Replacements in a minibinder against a ThuA domain-containing protein

A tyrosine on a strand of the target, a ThuA domain-containing protein, marks this site, offering both an aromatic face and a hydroxyl. A nearby helix adds aliphatic and polar side chains.

Target sequence: MTNSDIKTAVVTGNHEYDVLNFQRLFRELPGIDGYVQSLEDFATDPLGGWKRYDAVVFFNYHQDTPGTVGGELDDAVSVSLSELAASETGVVLLHHAILCYPQWDVWEDLSGIPTRGAAGSAADQTLRIDPTNTDHPITSGLASWDMIDEYYAGVEVDDNNNVLLTTDHPESMKIIGWTRDRPGGRTFCFQSGHDDQTWTNPTFRTVLERGVKWVAGQL

Starting minibinder, 69 residues: MEKYRVESVSTIDKDGKRYTIVYLDDAGSLKDKVIERLRDLGIDLTDPVVFVRRNEDGDFEIIEVESLS

Computed backbone of the complex, before any changes:
Amino acid sequence: MTNSDIKTAVVTGNHEYDVLNFQRLFRELPGIDGYVQSLEDFATDPLGGWKRYDAVVFFNYHQDTPGTVGGELDDAVSVSLSELAASETGVVLLHHAILCYPQWDVWEDLSGIPTRGAAGSAADQTLRIDPTNTDHPITSGLASWDMIDEYYAGVEVDDNNNVLLTTDHPESMKIIGWTRDRPGGRTFCFQSGHDDQTWTNPTFRTVLERGVKWVAGQL
Amino acid sequence: MEKYRVESVSTIDKDGKRYTIVYLDDAGSLKDKVIERLRDLGIDLTDPVVFVRRNEDGDFEIIEVESLS
């Protein structure tokens, strides 16, 4: 097989971001064929959205529990995300996506965060990121690095996670990168990635690239 | 005034082919400036690019479809 690029949906919405630089990020990741799209475009795909892709990255911030808002779009979102979470398709939760759907058990299971709300946050902060498990394919061979990003305060990840990345920043949640096993598939959660100051960092790009490849079963 | 600002960009797969949808708002950048910015960022313009904007009812309507290759 010589065409091995990972077809990857990258789902956005309900949070402002640098739209064009984010498109560039996923178009530049080696070995990843990125399809950055809104949740609405993802969920209304007649093939159920996620079935077209080898992996799905979430970079959205939707809060209302799918299936409780009403209407055809809400129904499509509820079905699409529930089926994805039950499937073998790999999932990455990037940045604010770890805090989506605070009342929804499906997202609690994906994220490992029982109470999805930050006590505070601040952008434009220098964080030192420390790999804690360099035997894992995502973090293999990485040293600690600094990057400019947004931290969240007071977010607790449950005990059923494989921790890969931490920070010692005194205001930040400690765990920055972790994996979860689902019955069907792999999940990688990565709190980093606020804006282009983060997205241009070479080690951030390496972790994100490896994260997508790992959840897709290519690492 | 004929100005468009980018509200969002979605890139989708339709039948194995990549399409890029540029959602413009009424106060945004001119379409040509959006295309120039896409090229500067290295976004592959060989995708069919669909420009849409919100109409008076708040629904998206297609303004133009571009093929730039």

All structures and binding changes here come from computational predictions, and none is measured. The binder's first strand lies along target Tyr35 to Ser38, with a backbone hydrogen bond from binder Thr11 to target Val36, while its helix covers target Leu20. Below, target residues are labelled as such and all others are the binder's. Each mutant is made from the parent, the best design so far.

My read on Ser10 to Thr, Lys31 to Pro and Leu45 to Lys: probably no real difference in predicted affinity. Thr10 keeps serine's hydrogen bond to target Asp41 but loses its packing and the bond to the backbone of target Ser38. Positions 31 and 45 make no steady contact. Elsewhere, Tyr23 lets go of target Asp41 and Arg37 gains a bond to target Asn21. The starting design remains the parent.

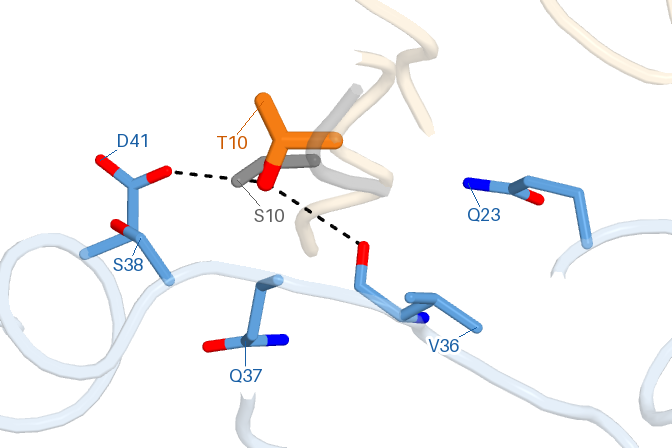
Ser10 to Thr beside target Gln37, Ser38 and Asp41, with the old side chain gray, the new one orange and target residues blue. Throughout, dashed lines are the polar contacts of just the one model drawn; a bond that most other predictions lack is treated as absent in the text.

Next to the parent, the mutant with Ser10 to Gln, Ile12 to Met and Arg18 to Glu is predicted to bind far worse. It has no reliable pose, so any explanation rests on the parent. There Arg18 forms a salt bridge with target Asp33, which glutamate would likely repel, and glutamine may be too long for serine's hydrogen bonds.

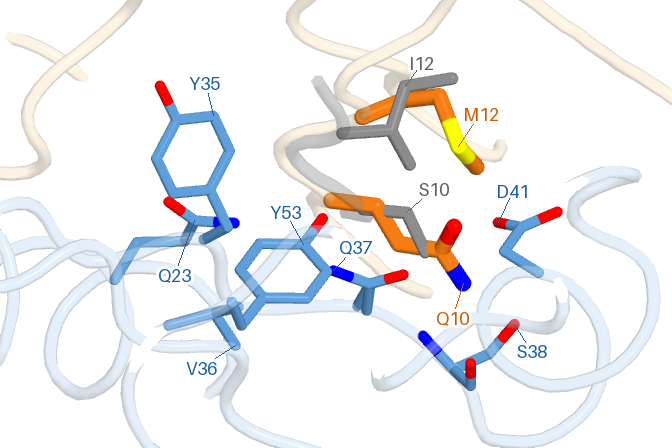
Ser10 to Gln and Ile12 to Met, overlaid on the parent's pose near target Gln37 and Asp41.

Predicted consequence of Leu38 to Phe and Phe60 to Tyr: strengthened binding. On the binder's helix, Leu38 only grazes target Leu20, whereas the larger ring rests against it. Tyr60 has no steady contact, so better hydrophobic coverage at 38 is the likelier, though unisolated, cause. Both replacements carry forward.

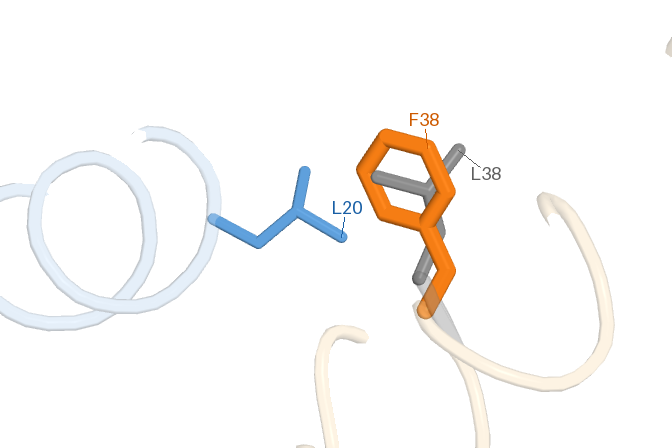
Leu38 to Phe beside target Leu20.

My read on Ile12 to Pro, Asp15 to Leu and Arg18 to Tyr: probably a large loss in computed affinity. No dependable complex emerges. Proline may distort the first strand where Ile12 meets target Gln37, and tyrosine cannot supply the charge that pairs with target Asp33.

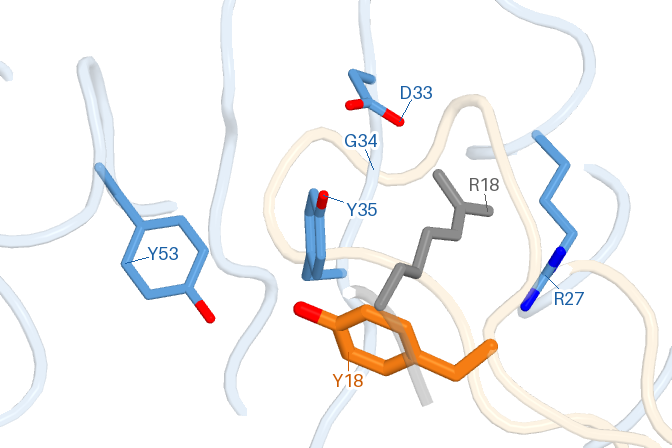
Arg18 to Tyr, overlaid on the parent's pose near target Asp33 and Tyr35.

Against the parent, the mutant with Ser10 to Ala, Tyr23 to Phe and Leu45 to Val binds far worse in the model. Its placement is uncertain. Both hydroxyls that bond to target Asp41 are gone, plausibly leaving that carboxylate covered but unpartnered.

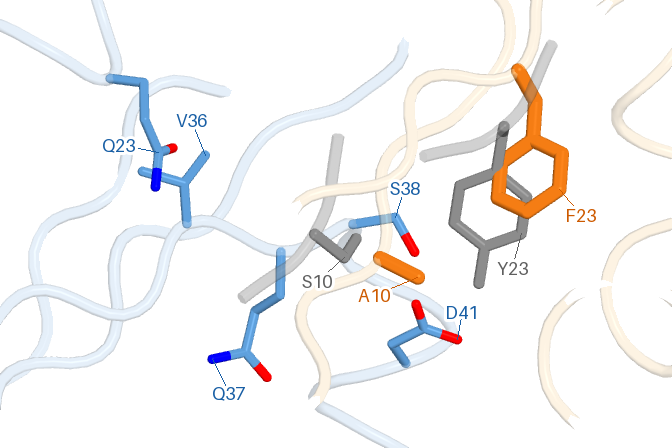
Ser10 to Ala and Tyr23 to Phe near target Ser38 and Asp41.

Modelled consequence of Ser10 to Thr, Ile12 to Phe and Ile43 to Leu: stronger binding. This time Thr10 keeps all of serine's contacts, and its branched shape generally suits a strand. Phe12 trades target Gln37 for the more hydrophobic target Leu47. In the loop, Leu43 extends its reach from target Arg24 to target Gln23 and Arg27. The credit cannot be divided, and all three enter the parent.

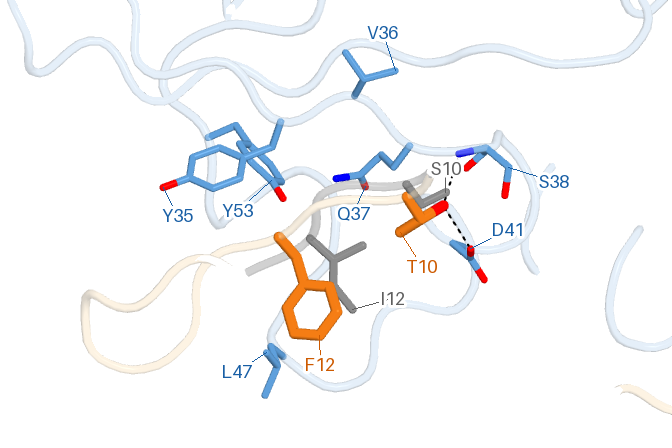
Ser10 to Thr and Ile12 to Phe near target Gln37, Asp41 and Leu47.

For Val6 to Ile and Thr11 to Val, my read is a probable steep drop in predicted affinity. The pose is unresolved. In the parent, Val6 touches target Val19, while Thr11 lies against target Tyr35 and its hydroxyl bonds to the backbone of target Val36. Valine keeps threonine's shape without that polarity, which may matter here.

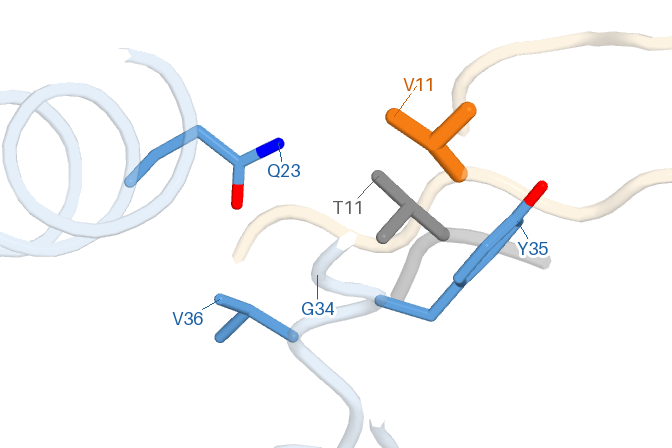
Thr11 to Val beside target Tyr35 and Val36.

Compared with the parent, the mutant with Ser8 to Gly, Asp59 to Glu and Glu64 to Lys is expected to bind worse. Position 8 still only brushes target Tyr17 and Val19, and the other two make no steady contact. The contacts do not explain the loss, though glycine may loosen the strand.

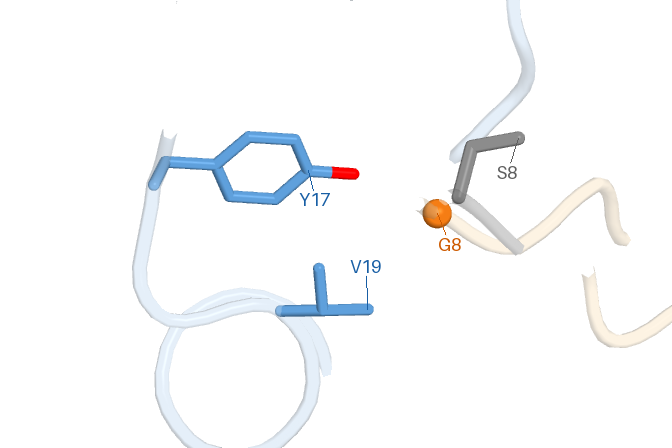
Ser8 to Gly near target Tyr17 and Val19.

Computed consequence of Val9 to Leu, Thr11 to Ile and Val34 to Ile: greatly weakened binding. The model cannot place this mutant with confidence. Val9 sits against target Val19 and Gln23, so extra bulk at 9 and 11 could push the strand away. Val34 has no steady contact to lose.

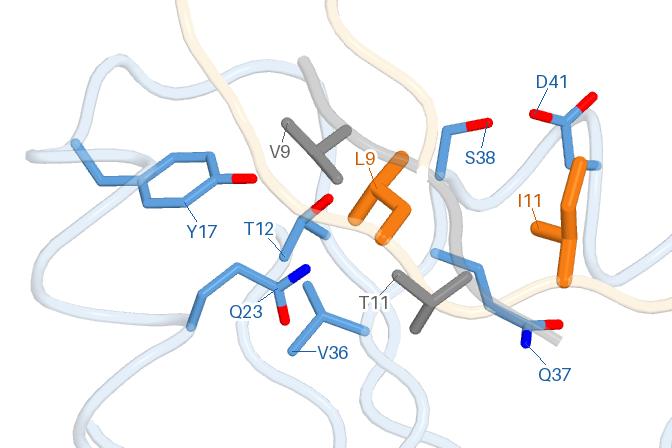
Val9 to Leu and Thr11 to Ile, overlaid on the parent's pose near target Gln23 and Val36.

My read on Val9 to Thr, Leu41 to Gln and Asp44 to Glu: probably a gain in predicted affinity. Thr9 stays against target Val19 and hydrogen-bonds to target Gln23 and, through its own backbone, target Tyr17. Gln41 keeps contact with target Leu20, and its backbone bonds to target Arg24. Glu44 loses aspartate's salt bridge with target Arg27, a cost the new bonds may outweigh. This mutant becomes the parent.

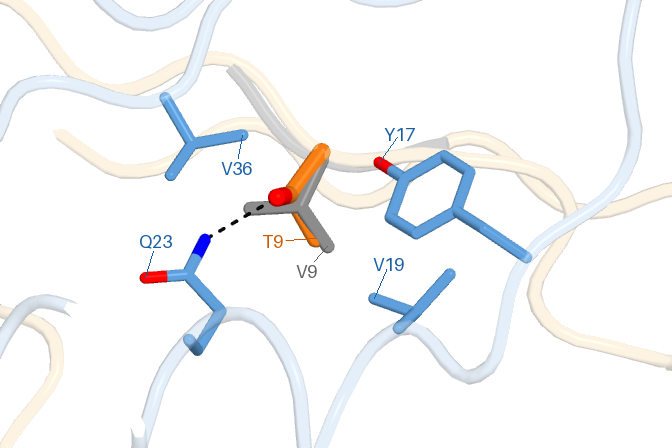
Val9 to Thr among target Tyr17, Val19 and Gln23.

Next to this parent, the mutant with Ser8 to Met, Thr11 to Ile and Tyr23 to Asn is predicted to bind far worse. No trustworthy pose results. Asparagine is probably too short to reach target Asp41 from the second strand, and two larger side chains may crowd the first.

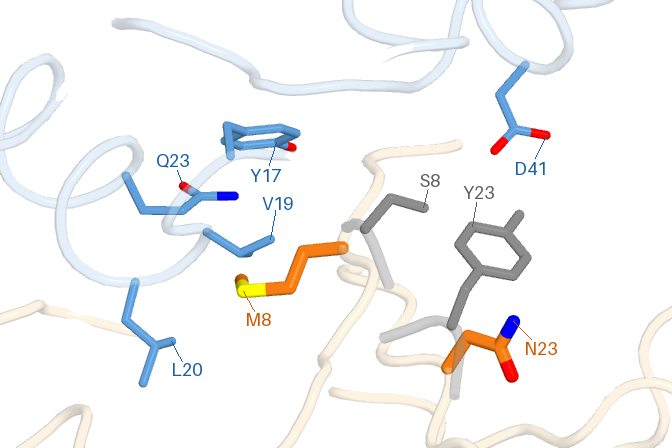
Ser8 to Met and Tyr23 to Asn with target Tyr17, Val19 and Asp41.

Expected consequence of Thr9 to Leu, Thr11 to Val and Gln41 to Leu: much weaker binding. The arrangement is uncertain. Leucine at 41 is tolerated in earlier parents, so suspicion falls on the strand, which loses two hydroxyls, including the partner of target Gln23.

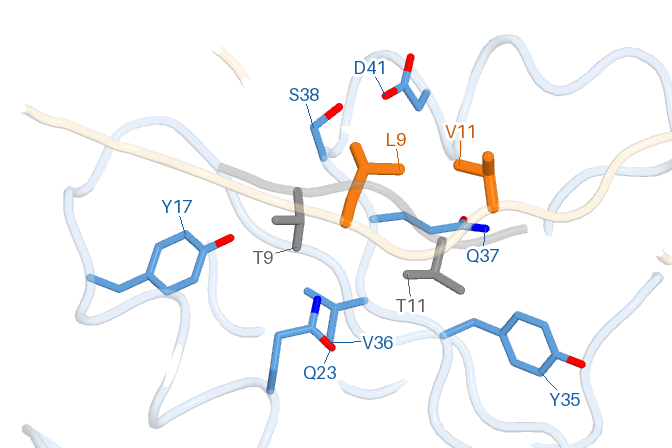
Thr9 to Leu and Thr11 to Val, overlaid on the parent's pose near target Gln23 and Tyr35.

On Thr9 to Leu, Thr11 to Val and Tyr23 to Lys, my read is a likely large loss in modelled affinity. The same strand pair again comes without a settled pose. Lysine could in principle pair with target Asp41, but it brings no rescue.

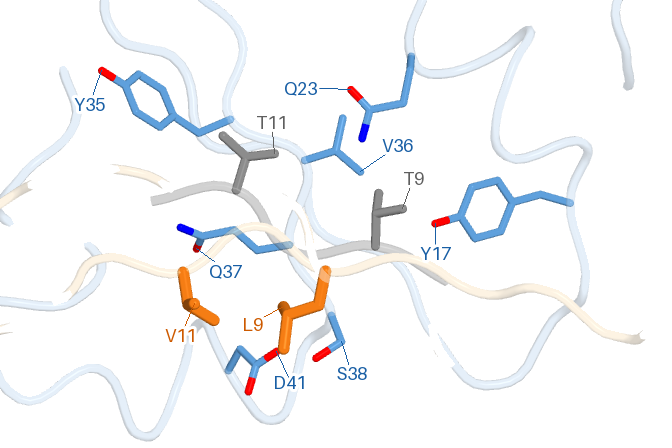
Thr9 to Leu and Thr11 to Val, overlaid on the parent's pose near target Tyr17 and Val36.

Relative to the parent, the mutant with Glu7 to Asp, Tyr23 to Gln and Gly42 to Glu binds far worse by prediction. Its contacts cannot be read reliably. Glutamine may fall short of target Asp41, and a side chain at 42 may strain the loop beside target Arg27.

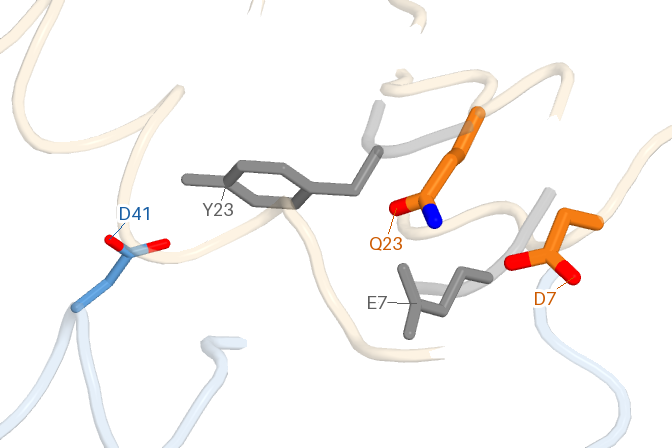
Glu7 to Asp and Tyr23 to Gln, overlaid on the parent's pose with target Asp41.

Predicted consequence of Arg18 to Lys, Tyr23 to His and Leu45 to Arg: sharply weakened binding. No clear docking emerges. Lysine keeps the charge but lacks the broad guanidinium that probably lets Arg18 engage target Asp33 and Tyr35 together. Histidine has less reach than tyrosine toward target Asp41.

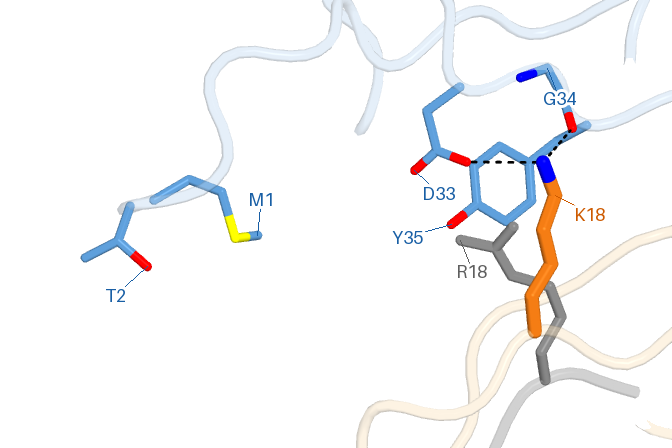
Arg18 to Lys near target Asp33 and Tyr35.

My read on Tyr23 to Lys and Arg37 to Met: probably a heavy loss in computed affinity. The pose is again doubtful. A flexible amine may substitute poorly for a rigidly held hydroxyl at target Asp41, although replacing Arg37, which leans on target Leu20, could contribute.

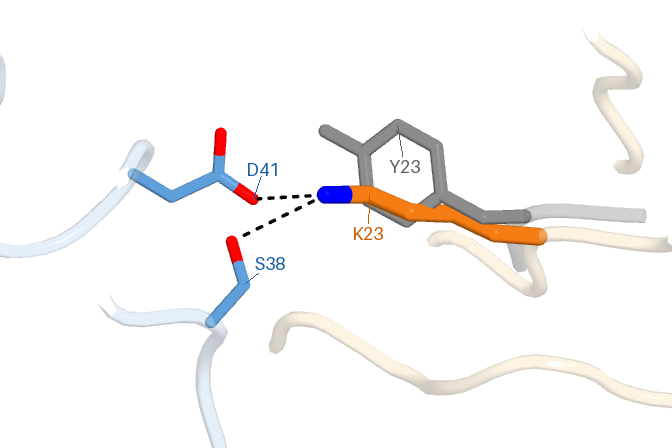
Tyr23 to Lys near target Ser38 and Asp41.

Beside the parent, the mutant with Ser8 to Tyr, Arg18 to Tyr and Gln41 to Leu is expected to bind far worse. It finds no convincing position. The salt bridge to target Asp33 is again impossible, and a ring at 8 may crowd target Tyr17.

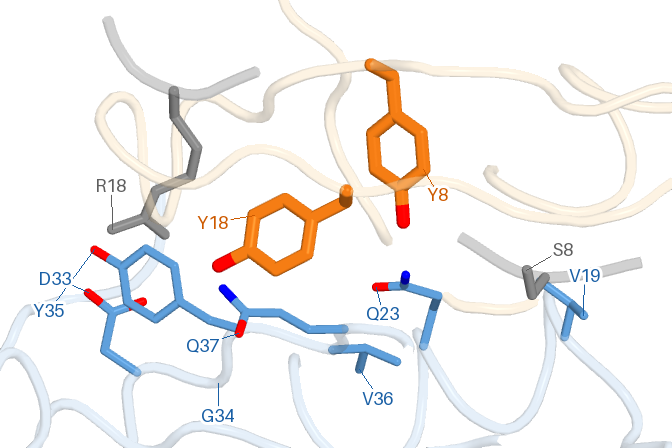
Arg18 to Tyr and Ser8 to Tyr, overlaid on the parent's pose near target Val19, Asp33 and Tyr35.

Modelled consequence of Val6 to Ile, Leu45 to Asn and Arg54 to Lys: strengthened binding. Ile6 keeps valine's contact with target Val19 and also reaches target Leu20. Positions 45 and 54 make no steady contact, so the added packing is the plausible cause. Tolerance of Ile6 also points to Thr11 to Val as the liability when those two are paired. All three replacements are kept.

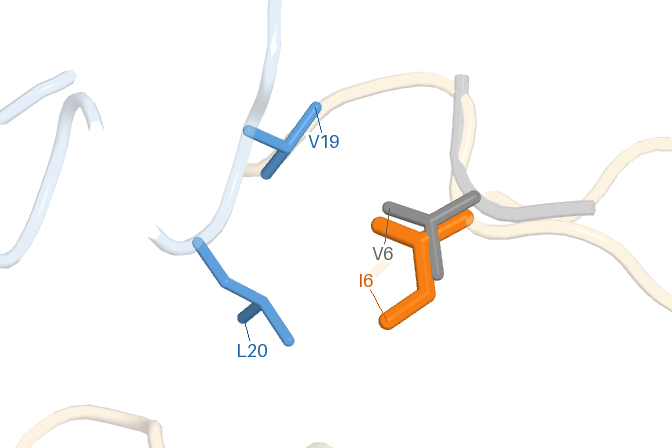
Val6 to Ile beside target Val19 and Leu20.

That mutant is the best overall, with a confidently modelled interface and far better predicted binding than the start.

Final sequence: MEKYRIESTTTFDKDGKRYTIVYLDDAGSLKDKVIERFRDQGLENTDPVVFVRKNEDGDYEIIEVESLS

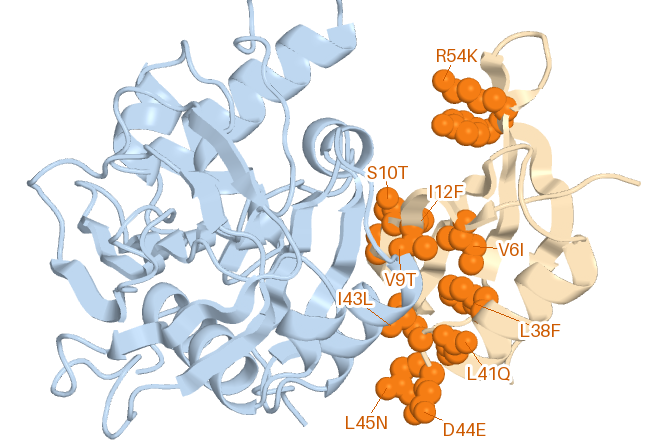
The whole final complex, target pale blue and binder pale orange, with side chains that differ from the start as orange spheres.

The predictions favor a binder strand with small polar side chains: Thr9 bonding to target Gln23, Thr10 (or serine) to target Ser38 and Asp41, and Thr11 resting on target Tyr35 while its backbone pairs with target Val36. They also favor keeping Arg18 for target Asp33 and Tyr35, and Tyr23 for target Asp41. Asp13 adds a salt bridge to target Lys7. Hydrophobic bulk appears most useful around target Val19 and Leu20, where Ile6 and Phe38 sit. Every mutant replacing Thr11, Arg18 or Tyr23, or placing leucine at 9, is predicted to bind far worse. None of those replacements is tried alone, but they are the clearest ones to avoid.